Side-chain choices in a minibinder for adenosylcobinamide kinase

The site on bacterial adenosylcobinamide kinase posed a problem of mixed chemistry. Strands rich in leucine and valine lay beside helical arginines and a proline-rich tail. A binder covering such a surface must displace water while compensating any polar groups it buries.

Target sequence: MRTLILGGVASGKSRLALDLALKAPPPRIFVATAEPLDQEMAEKIARHRRERGSAFRTVEEPLNLARVLRGLSGATVVVDCLTVWLGNLFHYQRQVEREIQELVDTVRDFRGRLILVSNEVGFSTLPPDPLTRRYVNLLGRLNRRLARSCQEVLLVVAGHVLPLKPLPERP

Starting binder, 71 residues: SDENDFYVAIIIIDNYVVVIYDKGDKEWLIVLYLLDEGGKLKQVERVTVKEDTEDEAVEDGKKVYEEYMAQ

Co-folded model of the target and the binder:
Amino acid sequence: MRTLILGGVASGKSRLALDLALKAPPPRIFVATAEPLDQEMAEKIARHRRERGSAFRTVEEPLNLARVLRGLSGATVVVDCLTVWLGNLFHYQRQVEREIQELVDTVRDFRGRLILVSNEVGFSTLPPDPLTRRYVNLLGRLNRRLARSCQEVLLVVAGHVLPLKPLPERP
Amino acid sequence: SDENDFYVAIIIIDNYVVVIYDKGDKEWLIVLYLLDEGGKLKQVERVTVKEDTEDEAVEDGKKVYEEYMAQ
Repeated sequence: MRTLILGGVASGKSRLALDLALKAPPPRIFVATAEPLDQEMAEKIARHRRERGSAFRTVEEPLNLARVLRGLSGATVVVDCLTVWLGNLFHYQRQVEREIQELVDTVRDFRGRLILVSNEVGFSTLPPDPLTRRYVNLLGRLNRRLARSCQEVLLVVAGHVLPLKPLPERP
Repeated sequence: SDENDFYVAIIIIDNYVVVIYDKGDKEWLIVLYLLDEGGKLKQVERVTVKEDTEDEAVEDGKKVYEEYMAQ
């Protein structure tokens, strides 16, 4: 089963991902896409690792996400997060469209429990600069392409969970 | 079908969320959610529209919010 969790900054989406993964069988792998480029980031990564405890094995992979996932097929895997991963591709001047396609194909074929964390960027405003607009547009496209291969899509808003897929019933 | 069971756009404005779904055959479902006083998201509008394009359906989503706010 594959779940995509969407939300904004500090929405609680990472905590939801861990809670869902704990209901699935071990082994449980947490794929961290953040890179410890400075002291603040390194401390944040270490704090989040301590919070996960011994229930998860951590794999740090800022770039080669599809390759790592192929090696983990059949396990319970959390990827946190695609937002940072896409930013890493831009930072290291990778072939972004190609990397996205490879990830989409790998996720479609993944066996086991897969939980993907990403940001939803909304339509209410667009950034003024062209590079940020390209990033935001690609992130939105990535999220929608992955959502097609996920059985469950959840939006976290203000700490509450809104199911987007399956389509919600009338209240 | 599975191809028509996913969102195409999400619009977040303050404590409102608009979700637009592609239902196939140029049919689109627009759901407006409100974060209520108890901190729960509830559907406050649910509208089906016919449009040729996703961009037109997204504009309809904005209108659903605007019309709700004008009440």

All structures and binding effects described here were computed, and none was measured. Each variant was made from, and compared with, the best design so far, called the reference. Mutations always refer to the binder.

1. I11M replaced a first-strand isoleucine that rested against target F123. Carrying I11M, the binder was predicted to be essentially unchanged in binding, and the reference stood. Methionine met the same ring, suggesting that either nonpolar side chain could cover it.

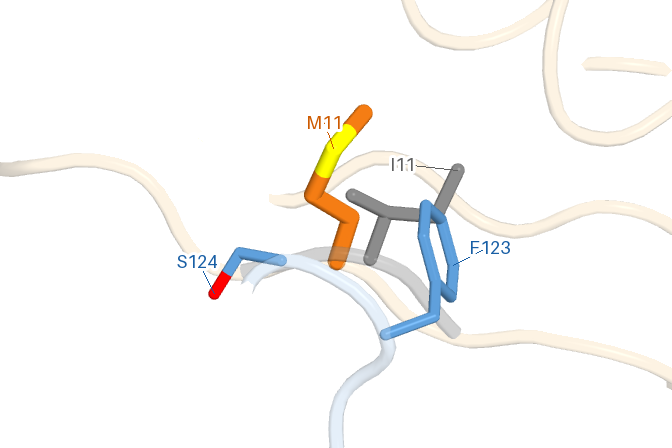
I11M near target F123 and S124, with the old side chain gray, the new one orange and target residues blue. Dashes in these pictures mark polar contacts in a single prediction; the text counts only contacts that most of the models share.

2. D2E lengthened an acidic loop residue that had no persistent contact with the target. There was reason to expect neither stronger nor weaker binding, and the mutation was not kept. Glutamate also found no partner, and binder K23 lost contact with target L167 at no evident cost.

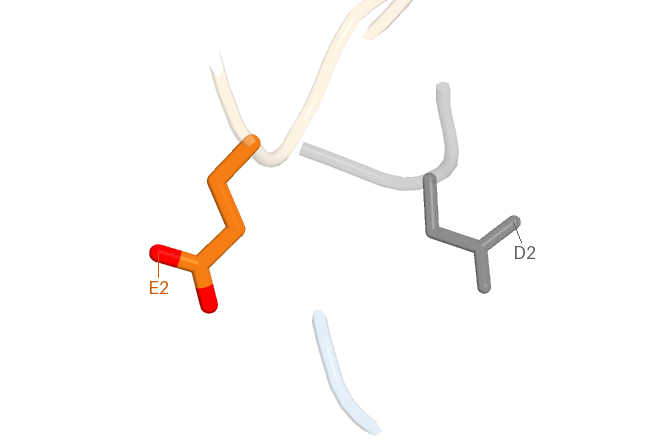
D2E, with the old binder laid onto the new pose and no target residue near enough to draw.

3. L35E put a charge in place of a third-strand leucine that lay against target H160. The modelled complex was about as tight as that of the reference, so leucine stayed. Glutamate only grazed target A158 and H160, which suggested that the leucine contact mattered little in this background.

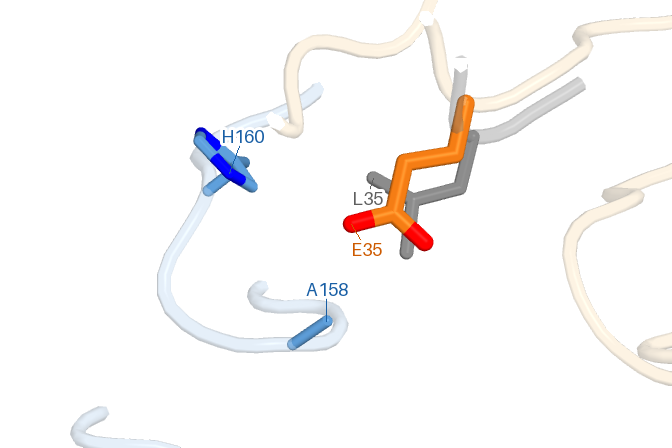
L35E beside target A158 and H160.

4. F6H exchanged a loop phenylalanine that touched target R148 and K165. The variant was predicted to bind better and became the reference. Histidine kept the contact with R148, while binder D5 gained one with target L167. A smaller, more polar ring may have suited these charged surroundings.

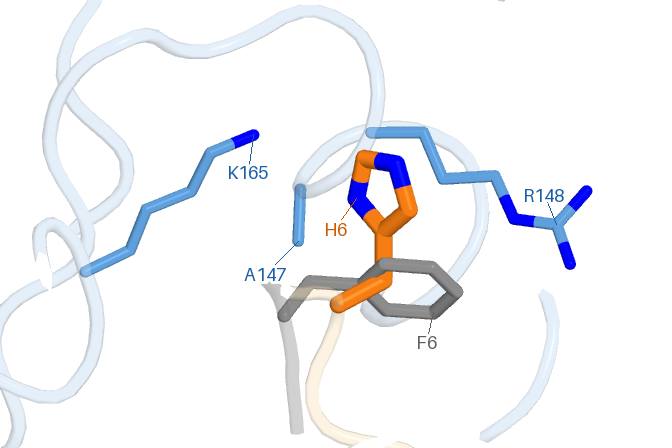
F6H with target A147, R148 and K165.

5. D36E extended a third-strand aspartate that lacked a lasting target contact. On evaluation, this binder was predicted to bind more strongly, and D36E was carried forward. The backbones of binder E36 and K40 now hydrogen-bonded to target H160, and binder L35 reached target V157. The benefit probably came from a resettled main chain, since the charge was unchanged.

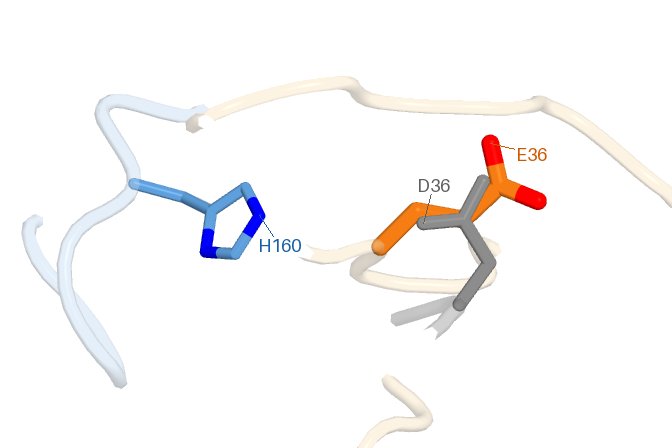
D36E beside target H160.

6. Q43F replaced a fourth-strand glutamine that lay against target P171. In this variant, the computed association was weaker than in the reference, and glutamine was retained. Phenylalanine still touched P171, but hydrogen bonds from binder K40 to target H160 and from binder R46 to the target P168 backbone disappeared. The ring may have displaced its neighbors.

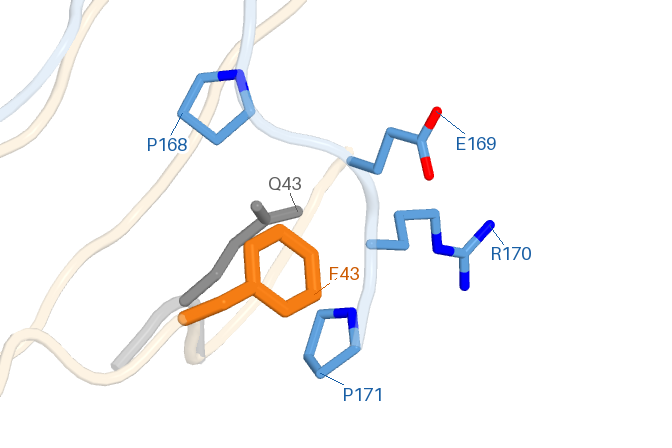
Q43F alongside target P168, E169, R170 and P171.

7. V19R introduced arginine where a second-strand valine met target L164. Carrying V19R, the binder was predicted to be severely impaired in binding, and it was set aside. It could not be placed reliably on the target, plausibly because a long, charged side chain was costly to bury against leucine.

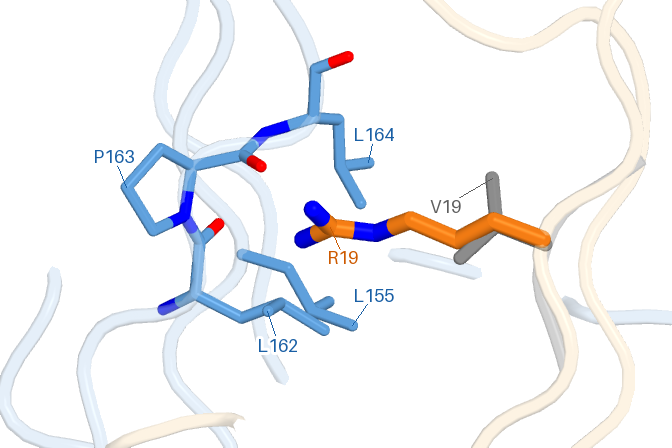
V19R laid onto the earlier design's pose, with target L155, L162, P163 and L164.

8. L35F enlarged the leucine that now touched target V157 and H160. There was reason to expect weaker binding, and the reference stood. Phenylalanine additionally reached target L162, but the backbones of binder E36 and K40 lost their hydrogen bonds to H160. The extra nonpolar contact apparently did not repay that disturbance.

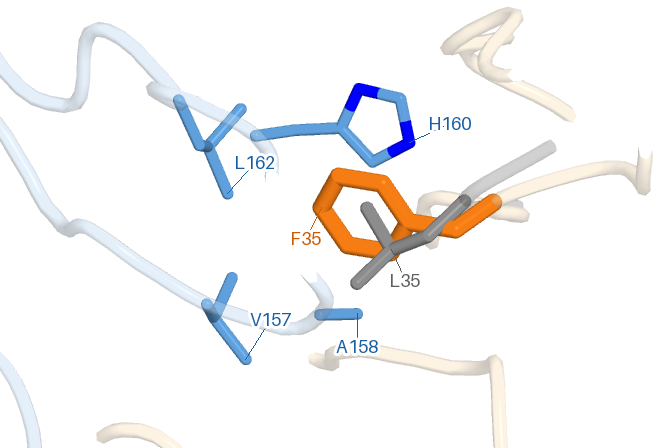
L35F with target V157, A158, H160 and L162.

9. Y21M removed a second-strand tyrosine that contacted target L164 and L167 and hydrogen-bonded to the L164 backbone. The complex was predicted to be far looser, so tyrosine stayed. No dependable binding geometry emerged. Methionine offered neither a ring nor a hydroxyl, and either loss could have been responsible.

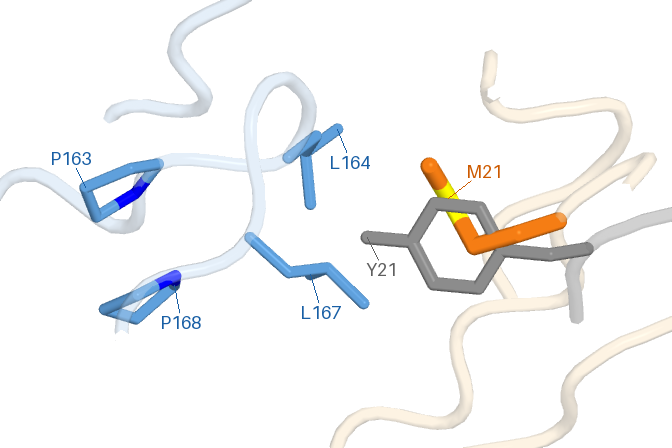
Y21M with target P163, L164, L167 and P168.

10. Y7F deleted the hydroxyl of a loop tyrosine nestled against target L6, R144 and A147. The variant was predicted to bind far worse and was dropped. Its placement on the target was uncertain. The hydroxyl appeared important, although the tyrosine's contacts included no hydrogen bond to explain why.

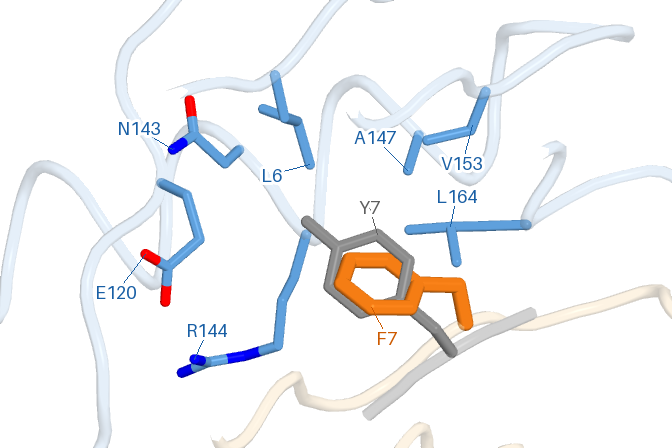
Y7F among target residues including L6, E120, R144 and A147.

11. L35M substituted an unbranched chain for the leucine against target V157 and H160. On evaluation, the binder was predicted to bind more weakly, and leucine was kept. Methionine preserved both contacts, but a backbone hydrogen bond between binder I10 and target F123 vanished. The local contacts alone did not explain the decline.

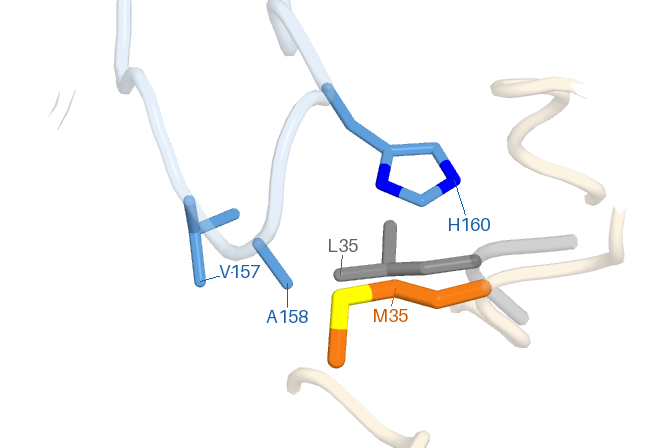
L35M near target V157, A158 and H160.

12. L35S put a small polar residue in place of the same leucine, next to target V157 and H160. In this variant, the modelled association was far weaker, and the reference stood. Serine hydrogen-bonded to H160, but the leucine's packing and the backbone bond from binder E36 were lost, and contacts shifted elsewhere. Given the earlier tolerance of glutamate, serine may have been too short, or leucine may have mattered more once D36E was present.

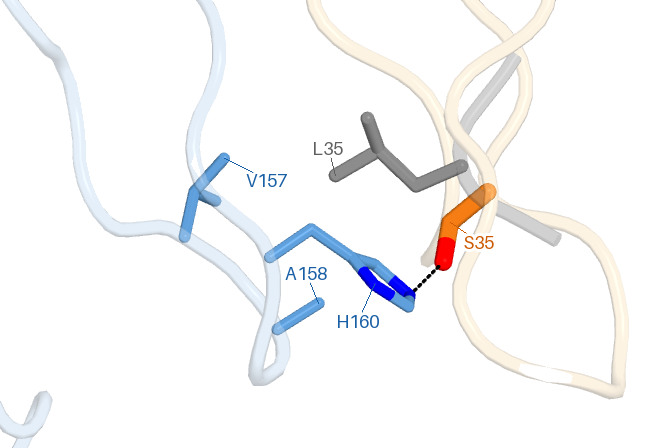
L35S near target V157, A158 and H160.

13. V31I enlarged a third-strand valine that made no sustained target contact. Carrying V31I, the binder showed improved predicted binding and became the reference. Isoleucine made no such contact either, leaving the gain unexplained. Better packing within the binder was one possibility.

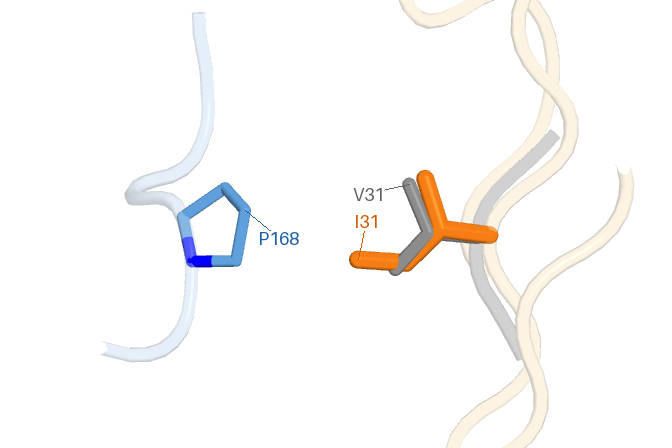
V31I with target P168.

14. V17M lengthened a second-strand valine that touched target L162. There was reason to expect much weaker binding, and valine was retained. Methionine reached both target V157 and L162, but binder I12 and L35 lost contact with V157, and binder I11 with target F123. The longer chain probably crowded a closely fitted patch.

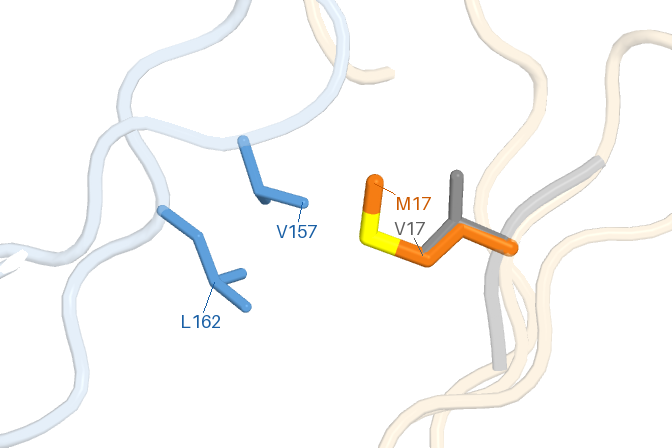
V17M near target V157 and L162, with the old binder laid onto the new pose.

15. I10Y placed a ring where a first-strand isoleucine met target E120 and L164. The complex was predicted to be looser, and the reference was unchanged. Tyrosine added contacts with target L6, G122 and L155, and the residue hydrogen-bonded to the backbones of target V121 and F123. Binder Y7, however, left target L6 and R144 for V153, a shift that may have outweighed the gains.

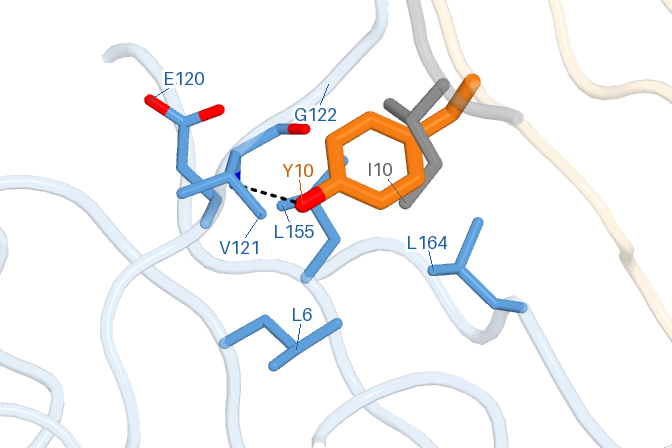
I10Y with target L6, E120, V121, G122, L155 and L164.

16. I10F replaced the same isoleucine, against target E120 and L164, with a ring lacking the hydroxyl. The variant was predicted to bind worse and was not kept. Phenylalanine also spread onto target L6, V121, G122 and L155, and binder Y7 again lost L6. Both aromatic residues thus seemed to compete with Y7 for space.

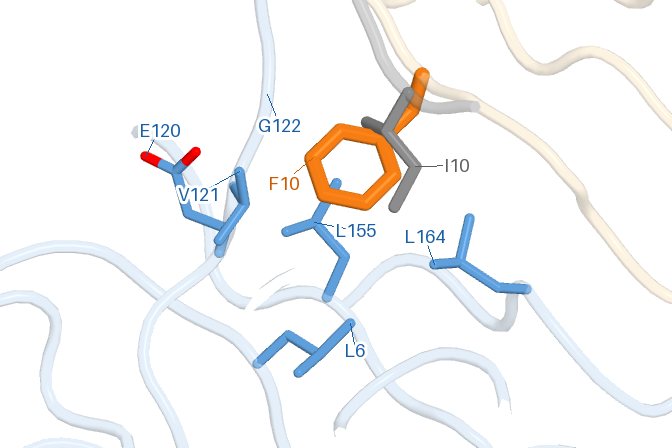
I10F with target L6, E120, V121, G122, L155 and L164.

17. L41I moved the branch point of a fourth-strand leucine lying against target H160 and L162. On evaluation, this binder was predicted to bind more strongly, and it became the reference. Isoleucine had the same partners, so the contacts gave no explanation. Its beta branching, generally favorable in strands, may have steadied the sheet.

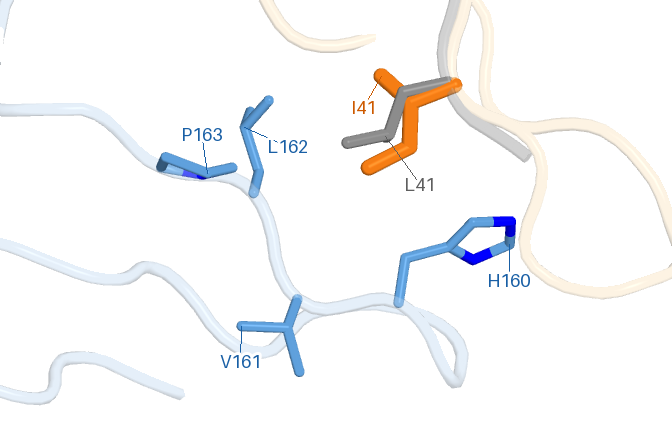
L41I beside target H160, V161, L162 and P163.

18. N4F replaced a loop asparagine with no regular target partner. In this variant, the computed association was about as strong as in the reference, and asparagine stayed. Phenylalanine found no partner either. Hydrogen bonds appeared from binder H6 to target R148 and from binder R46 to the target E169 backbone, without evident benefit.

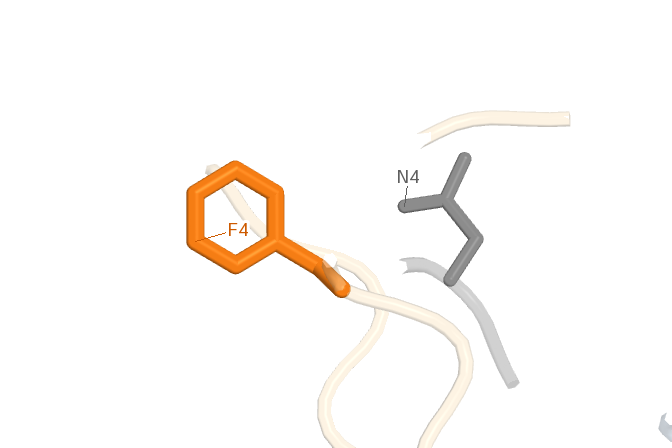
N4F, with no target residue near enough to draw.

The best design overall carried F6H/V31I/D36E/L41I. It was predicted to bind far better than the starting binder, and its interface was modelled with confidence.

Final sequence: SDENDHYVAIIIIDNYVVVIYDKGDKEWLIILYLLEEGGKIKQVERVTVKEDTEDEAVEDGKKVYEEYMAQ

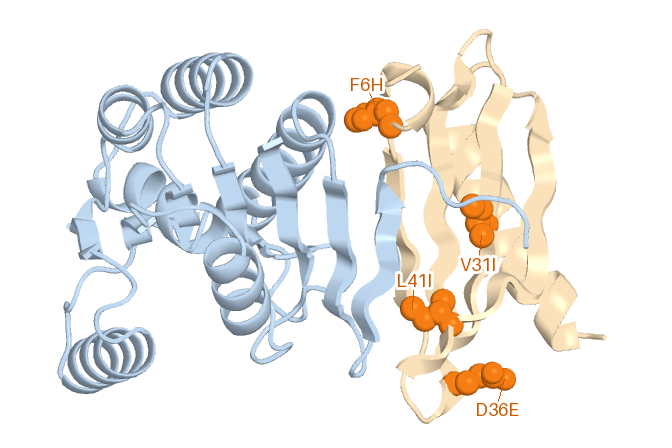
The final complex, with the target pale blue, the binder pale orange and side chains that differ from the start as orange spheres.

The predictions favored a binder sheet presenting compact, branched, nonpolar side chains to the target's strands. Binder I10 and V19 covered target L164, binder V17 and I41 covered target L162, and binder L35 met target V157 and H160. Tyrosine was strongly preferred at binder position 7, against target L6, R144 and A147, and at position 21, where it combined packing with a hydrogen bond to the target L164 backbone.

Around this center, the predictions favored binder H6 beside target R148, binder E36 with its backbone bonded to target H160, the polar binder Q43 by the target's tail, and isoleucine at binder position 31. Binder positions 2, 4 and 11 tolerated the mutations tried. The changes to avoid in the binder were arginine at 19, methionine at 17, aromatic rings at 10 or 43, loss of either tyrosine and, with E36 present, replacement of L35. Larger side chains that gained contacts of their own while disturbing those of their neighbors were repeatedly predicted to weaken binding.